# What a helical-repeat surface asks of a small binder

The binder covers a greasy strip on the target, formed where neighboring helices lie side by side and edged by polar and charged side chains. The target is the pentacotripeptide-repeat region of PRORP domain-containing protein, from Mesangiospermae, and the binder is a 73-residue minibinder. All the structures and outcomes below were computed, and none has been tested in the laboratory.

Target sequence: MVEKVVGLYSEHGKVEEMEELLSTVVESGQAVTVLSRVNSGIIRMYATLNRLDDVEYSVGRMLKQGLSFRCADDVEKVICCYFRVEAYDRLDLFLEHIKRSHKLTKSTYDSLVAGYGRAGLSQRLDTVIKDMELAGVR

Starting binder: MPTTEEERAELEREAEAFLRVAERGDSPEAEQAKEDAEFLLLIIRHPSGLSRDIIRELRKELQELIREFRESQ

Predicted starting complex, target first:
């Protein structure tokens, strides 16, 4: 249900209403899982809109709430946003930060490999492949 | 033709009924259904951004959740 609601709000361009929803969830004392799922929806919404500054703000807000990314797909949506706006130096910082608290999945590494390959960023591509091998991800 | 408020009120009653059903169980499926129903009620009772179209979509999703919950029991 949570994902369906945030999806409907995102599809209808209800950005301000989505932010109000997060505030309501915090104030109402809903379960941490609900708060986590709403944060996920907001991050995905801003990533879909290519609003990278809002993505980064929303990730920072989620981490300050003591939460982490719910799933690899959310991380991949954020990574895709970095590639679409060609913000590779900011992507480097994002990856450095999230690896301190998250183990990247194979699907996330595959997204980085594909993105760096398409962008022709061979040094970053080599670094990602080496990081995959050291992490034992196939 | 029902008003948007009438449709919202119908959705609220349906969500409340589902919550009561989910509260009687203690399985992981019942806990998930309770969480979903409580979240839906939170939105319905504080209806920022609820158009008639969104209310109708949420009603469809609630009916799907009810069906799935019944099948899991």
């Amino acid at each position: 249900m949570v994902e369906k609601v945030v999806g409907l709000y995102s599809e209808h361009g209800k950005v301000e209403e989505m932010e109000e929803l997060l505030s309501t969830v915090v104030e109402s004392g809903q379960a941490v899982t609900v708060l986590s799922r709403v944060n996920s929806g907001i991050i995905r919404m801003y990533a879909t809109l290519n609003r990278l500054d809002d993505v980064e703000y929303s990730v920072g807000r989620m981490l300050k709430q003591g939460l982490s990314f719910r799933c690899a797909d959310d991380v991949e949506k954020v990574i895709c946003c970095y590639f679409r706006v060609e913000a590779y130096d900011r992507l480097d910082l994002f990856l450095e930060h999230i690896k301190r608290s998250h183990k990247l999945t194979k699907s996330t590494y595959d997204s980085l490999v594909a993105g760096y390959g398409r962008a022709g960023l061979s040094q970053r591509l080599d670094t990602v492949i080496k990081d995959m091998e050291l992490a034992g991800v196939r | 033709m029902p008003t948007t408020e009438e449709e919202r009120a119908e959705l609220e009653r349906e969500a409340e009924a589902f919550l009561r059903v989910a509260e009687r169980g203690d399985s992981p499926e019942a806990e998930q259904a309770k969480e979903d129903a409580e979240f839906l009620l939170l939105i319905i009772r504080h209806p920022s951004g609820l158009s008639r179209d969104i209310i109708r979509e949420l009603r469809k999703e609630l009916q799907e959740l009810i069906r799935e919950f019944r099948e899991s029991q």

On the target, Val2, Val5, Leu8, Leu21, Val25, Val34 and Val38 made up most of the greasy strip. Met1 sat at one end, and Lys4, Tyr9, His12, Glu20, Thr24, Thr33 and Arg37 lay around it. The binder met this surface with its second and third helices and the loop between them. From helix 2, Phe39 lay against Val2, Val5, Leu21, Val34 and Val38, while Leu42 covered Thr24, Val25, Ser28 and Gln30. Glu35 hydrogen-bonded to Thr33 and formed a salt bridge with Arg37. From helix 3, Leu58 reached Val5 and Leu8. The starting binder was the first template.

## 1. p.Ile43Val and p.His46Lys

This candidate joined p.Ile43Val and p.His46Lys, both in helix 2, and the pair was predicted to be harmless, with binding about the same. The template stayed as it was. Ile43 had touched the target's Val5 and Leu21; the smaller Val43 kept only Val5. His46 had no steady partner, whereas Lys46 formed a salt bridge with the target's Glu20. A likely reading is that the new charge pairing offset the lost greasy contact, though the two changes were not separated.

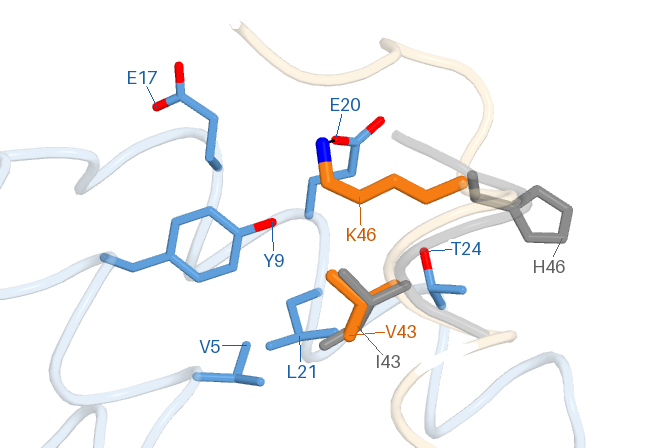
The candidate with p.Ile43Val and p.His46Lys, old side chains in gray and new ones in orange, beside target residues Val5, Glu20 and Thr24 in blue. These views use one predicted model apiece and draw its polar contacts as dashes; the text counts only contacts that most of the models share.

## 2. p.Leu40Arg

Here helix 2 carried p.Leu40Arg, and the candidate was predicted to bind much more weakly. The template was kept. Leu40 had rested on the target's Met1. With arginine there, the model could not settle on a reliable arrangement of the two proteins, so no new contacts can be described. Putting a charged side chain where a greasy one had met methionine probably cost favorable packing.

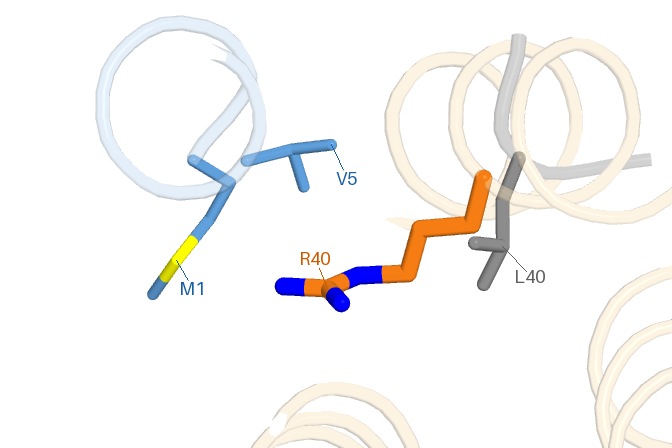
Close-up of p.Leu40Arg near target residues Met1 and Val5.

## 3. p.Asp36Trp and p.Leu62Gln

The next candidate combined p.Asp36Trp in helix 2 with p.Leu62Gln in helix 3; by the model, it was far less likely to bind. It was not carried forward. Asp36 had sat against the target's Met1, and Trp36 touched both Met1 and Val5. Leu62 had only grazed Met1, and Gln62 found no steady partner. Elsewhere, Glu35 lost its contact with Val34 and Leu40 lost Met1. The bulk of tryptophan may have disturbed these neighbors, but this pair alone cannot assign the blame.

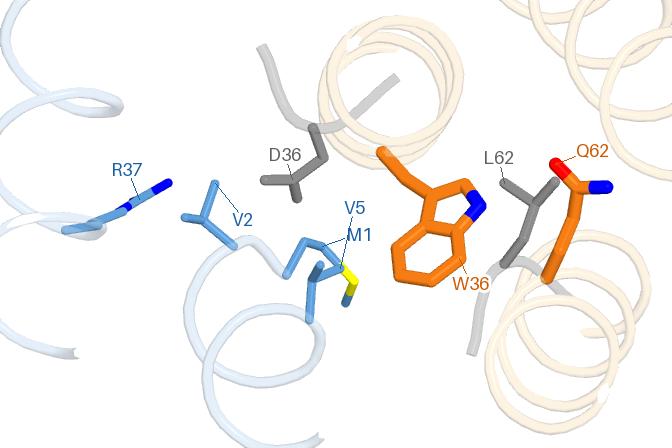
Close-up of p.Asp36Trp and p.Leu62Gln, with target residues Met1, Val2, Val5 and Arg37.

## 4. p.Glu57Ile

The single change p.Glu57Ile, in helix 3, was predicted to make little difference to binding, and the template did not change. Glu57 had lain against the target's Leu8, and so did Ile57. Isoleucine suits a greasy neighbor, yet small contacts were lost elsewhere, including one between Leu58 and the target's Val5. Gains and losses may simply have balanced.

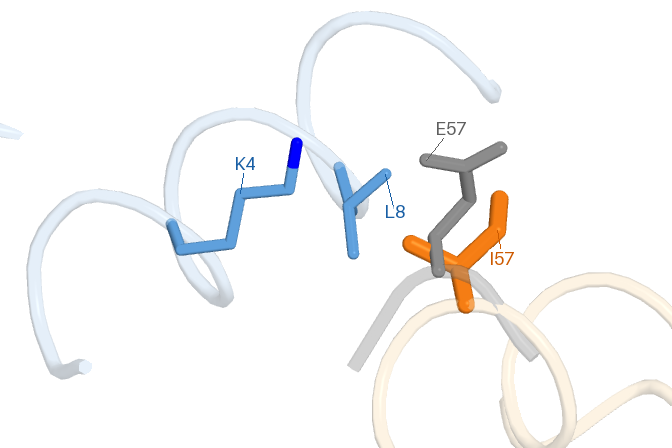
Close-up of p.Glu57Ile near target residues Lys4 and Leu8.

## 5. p.Glu35Lys, p.Glu57Asp and p.Leu58Gln

Three changes came together in this candidate: p.Glu35Lys in helix 2, and p.Glu57Asp and p.Leu58Gln in helix 3. The set was predicted to weaken binding severely, so the template stood. In the template, Glu35 paired with the target's Arg37, and Leu58 filled space beside Val5 and Leu8. The model gave no dependable placement for the new side chains. Lysine would set a positive charge near Arg37, and glutamine would put a polar group against greasy residues; either could have contributed, and the trial does not say how much.

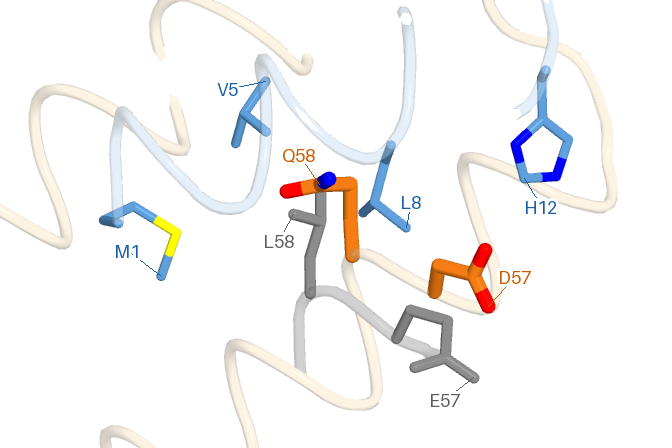
Close-up of p.Leu58Gln and p.Glu57Asp, with target residues Met1, Val5, Leu8 and His12.

## 6. p.Asp36Trp

Now p.Asp36Trp was made alone, and it was predicted to be strongly harmful. The template remained in place. Asp36 had touched the target's Met1, but the modelled complex was too uncertain to show what Trp36 did instead. The result indicates that this change was damaging without p.Leu62Gln beside it. Tryptophan is much larger than aspartate and has no negative charge, and one or both differences may explain the result.

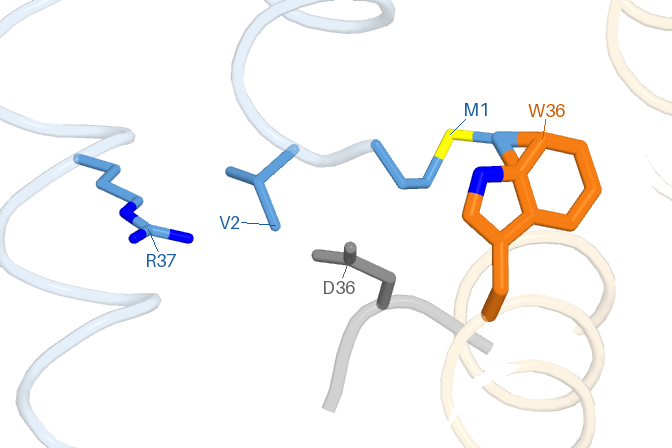
Close-up of p.Asp36Trp near target residues Met1, Val2 and Arg37.

## 7. p.Leu50Phe and p.Glu61Arg

With p.Leu50Phe in the loop and p.Glu61Arg in helix 3, the candidate was predicted to bind much more weakly than the template, which was retained. Leu50 had only brushed the target's Tyr9, and Phe50 made firmer contact with it. Both Glu61 and Arg61 lay against Met1 and Lys4. The likeliest liability is charge: glutamate suits Lys4, whereas arginine repels it. Still, the two changes were never tested apart.

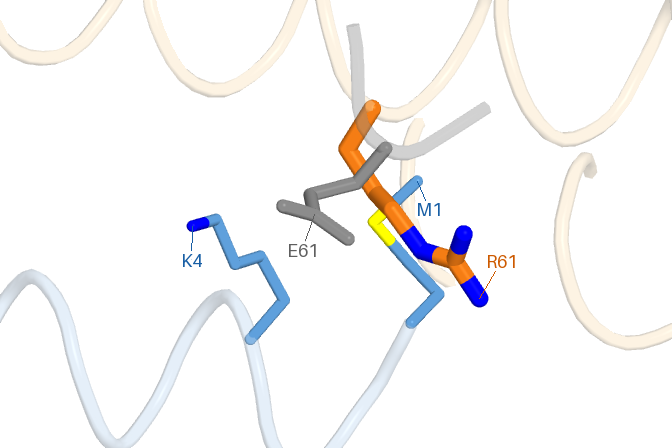
Close-up of p.Glu61Arg near target residues Met1 and Lys4.

## 8. p.Glu35Val, p.Phe39Leu and p.Ser48Tyr

This candidate carried p.Glu35Val and p.Phe39Leu in helix 2 and p.Ser48Tyr in the loop. By the model it was far less likely to bind, and the template was unchanged. Glu35 had engaged the target's Thr33, Val34 and Arg37, Phe39 had filled the center of the greasy strip, and Ser48 had hydrogen-bonded to Glu20. No trustworthy view of the replacements emerged. Valine cannot form a salt bridge with Arg37, and leucine is smaller than phenylalanine, so losses at both places are plausible, but their shares are unknown.

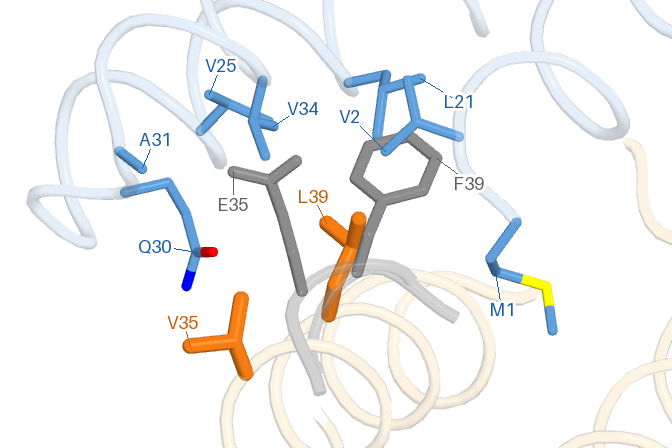
Close-up of p.Phe39Leu and p.Glu35Val, with target residues Val2, Leu21, Val25 and Val34.

## 9. p.His46Lys and p.Pro47Ala

The changes p.His46Lys, at the end of helix 2, and p.Pro47Ala, in the loop after it, were together predicted to strengthen binding. This candidate became the new template. His46 and Pro47 had made no steady contact with the target. Lys46 lay along Thr24, and Ala47 just reached Tyr9. Lysine's long chain may have helped by covering Thr24, but the gains in contact were small and do not show which change mattered.

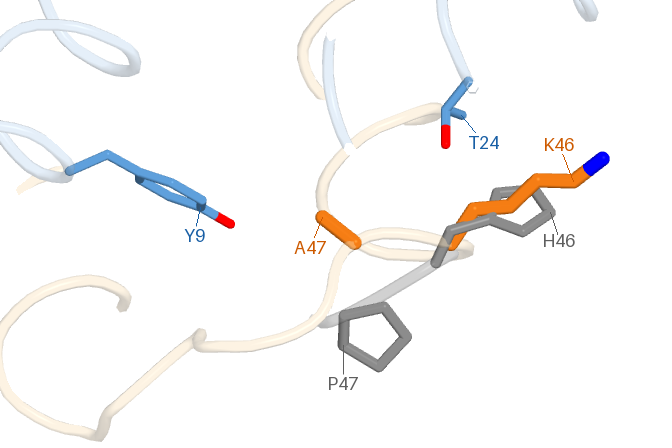
Close-up of p.His46Lys and p.Pro47Ala near target residues Tyr9 and Thr24.

## 10. p.Leu42Gln and p.Leu58Asn

Built on the new template, the candidate with p.Leu42Gln in helix 2 and p.Leu58Asn in helix 3 was predicted to bind far more weakly. It was set aside. Leu42 had covered the target's Thr24, Val25, Ser28 and Gln30, and Leu58 had sat against Val5 and Leu8. Neither new side chain could be placed with confidence. Both changes swapped a greasy group for a polar one, which probably suited the valines and Leu8 poorly.

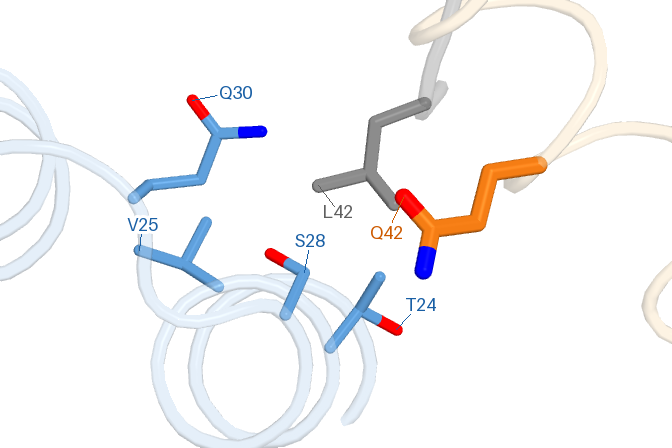
Close-up of p.Leu42Gln, with target residues Thr24, Val25, Ser28 and Gln30.

## 11. p.Glu64Arg

A single change in helix 3, p.Glu64Arg, was predicted to be helpful, and the candidate became the template. Neither Glu64 nor Arg64 had a steady contact with the target. The change reversed a charge, but nothing at the interface accounts for the improvement.

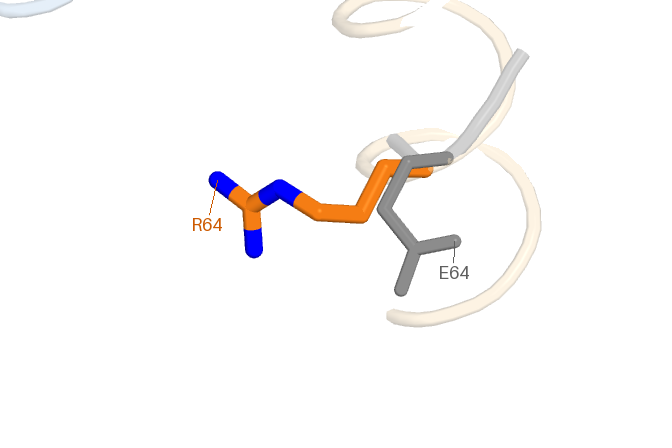
Close-up of p.Glu64Arg, with no target residue near enough to be drawn.

## 12. p.Asp36Glu, p.Phe39Met and p.Ile43Tyr

Helix 2 took three changes at once, p.Asp36Glu, p.Phe39Met and p.Ile43Tyr, and the candidate was predicted to bind much more weakly. The template was not replaced. Glu36 kept the salt bridge that Asp36 had made with the target's Arg37 and added hydrogen bonds to the backbone of Met1 and Val2. Met39, however, held only Val2 and Leu21 of the broad patch that Phe39 had covered. Tyr43 exchanged Leu21 for Tyr9. Lost greasy contact around position 39 is a reasonable explanation, though not an isolated one.

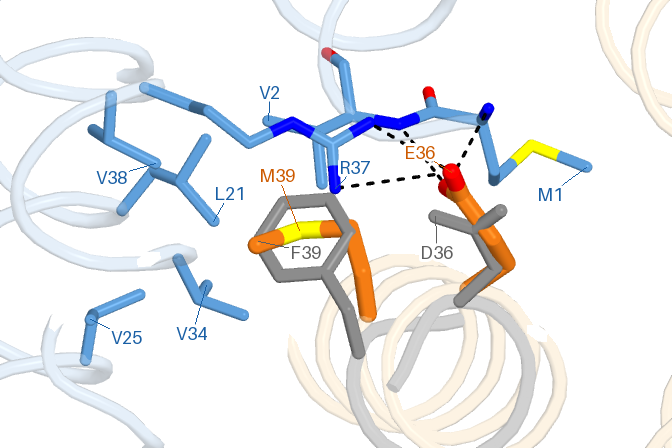
Close-up of p.Phe39Met and p.Asp36Glu, with target residues Met1, Val2, Leu21, Val34 and Arg37.

## 13. p.Leu62Arg

The candidate with p.Leu62Arg in helix 3 was predicted to bind about as well as the template, which stayed the same. Leu62 had made only fleeting contact with the target's Met1, and Arg62 did likewise. A position so lightly involved probably has little to lose.

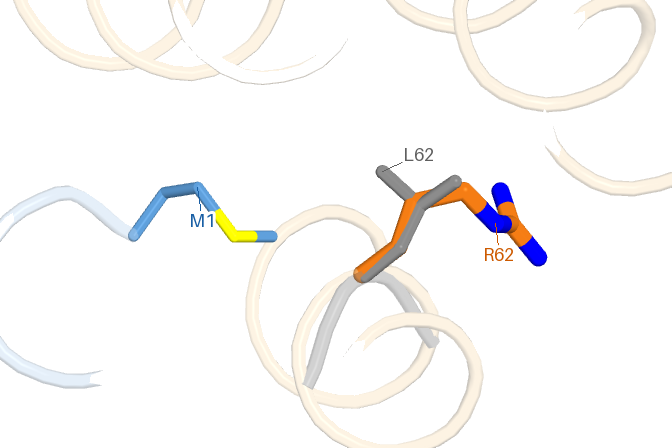
Close-up of p.Leu62Arg near target residue Met1.

## 14. p.Ile43Val, p.Ser51Thr and p.Asp53Glu

Another candidate brought together p.Ile43Val in helix 2, p.Ser51Thr in the loop and p.Asp53Glu in helix 3. It was predicted to bind more tightly and became the template. Val43 kept the target's Val5 but gave up Leu21. Thr51 came just within reach of Lys14, Glu53 settled against His12, and the neighboring Ile54 added Tyr9. Glutamate is longer than aspartate, which may have let it reach His12. The credit belongs to the set, since no change was tested alone here.

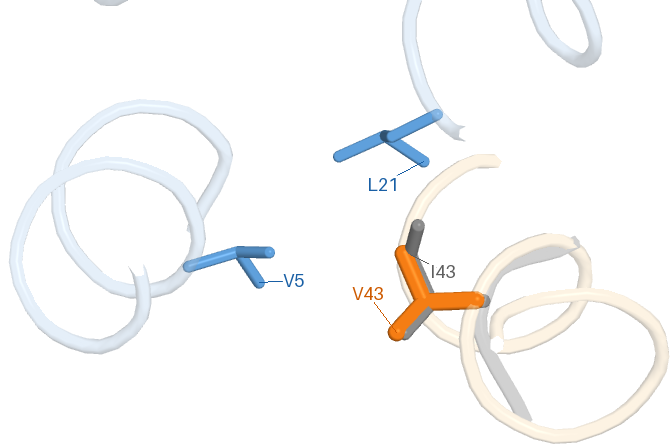
Close-up of p.Ile43Val near target residues Val5 and Leu21.

## 15. p.Ala47Met, p.Glu53Thr and p.Glu61Tyr

With p.Ala47Met in the loop and p.Glu53Thr and p.Glu61Tyr in helix 3, the candidate was predicted to bind more weakly, and the template was kept. Met47 spread over the target's Tyr9, Glu17, Glu20 and Leu21, and Tyr61 added Leu8 to Met1 and Lys4. Thr53, by contrast, only skimmed His12, and Glu35 lost its contacts with Thr33, Val34 and Arg37. The lost salt bridge to Arg37 may have outweighed the added contact, but which change caused that loss is unclear.

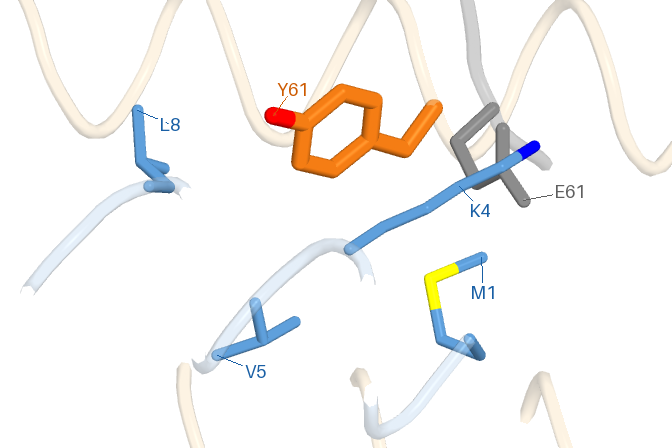
Close-up of p.Glu61Tyr, with target residues Met1, Lys4, Val5 and Leu8.

## 16. p.Phe39Val

Changed alone in helix 2, p.Phe39Val was predicted to be severely harmful, and the template held. Phe39 had reached the target's Met1, Val2, Val5, Leu21, Val25, Val34 and Val38. Val39 kept only Val2 and Val34. Valine is greasy too, so the likely problem was size: it was too small to fill the space.

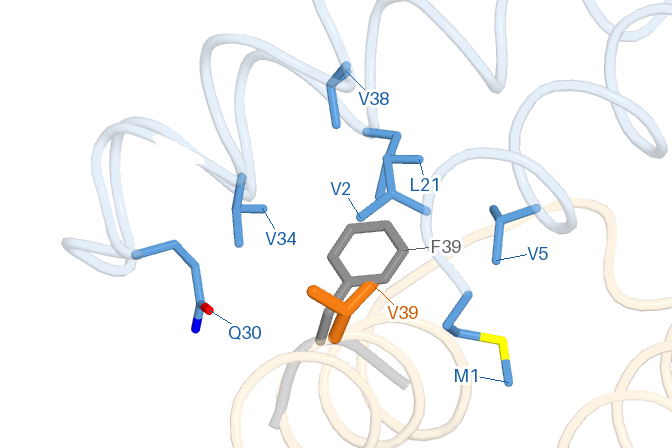
Close-up of p.Phe39Val, with target residues Val2, Val5, Leu21, Val34 and Val38.

## The final design

The best design was the candidate from trial 14, which carried p.Ile43Val, p.His46Lys, p.Pro47Ala, p.Ser51Thr, p.Asp53Glu and p.Glu64Arg. By the model, it was far more likely to bind than the starting binder.

Final binder: MPTTEEERAELEREAEAFLRVAERGDSPEAEQAKEDAEFLLLVIRKASGLTREIIRELRKELQRLIREFRESQ

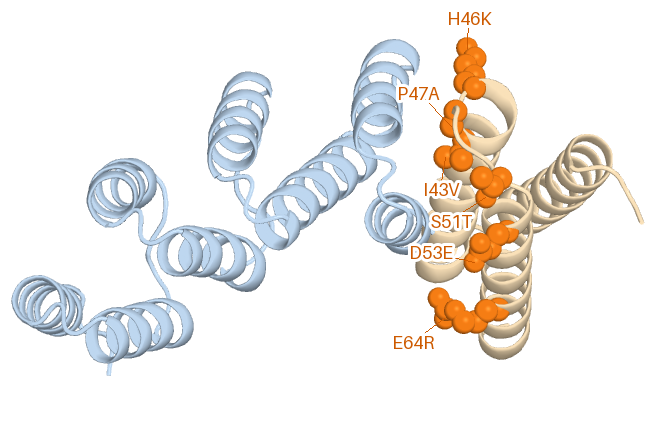
The whole final complex, with the target in pale blue, the binder in pale orange, and the side chains that differ from the starting binder as orange spheres.

## What this target wants from a binder

The predictions favor a large aromatic side chain at binder position 39, facing the target's Val2, Val5, Leu21, Val34 and Val38. Valine alone was much worse there, and leucine and methionine fared badly in combinations. Leucines at 40, 42 and 58 also appear valuable. Arginine at 40 was harmful by itself; the evidence against polar groups at 42 and 58 comes only from combined changes.

Around the greasy center, charge should complement the target. Glutamate at 35 suits Thr33 and Arg37, and aspartate at 36 suits Arg37, where tryptophan is best avoided. Glutamate at 61 suits Lys4, although its replacements were tested only alongside other changes. Position 57 accepted isoleucine, and 62 accepted arginine, so both seem more forgiving.

At the edge, the predictions favor lysine at 46 with alanine at 47, and valine at 43 with threonine at 51 and glutamate at 53, as sets whose members remain unranked. Arginine at 64 also helped, for reasons the contacts do not reveal. The broader lesson is to protect the greasy center, match the charges around it, and not assume that more contact means tighter predicted binding.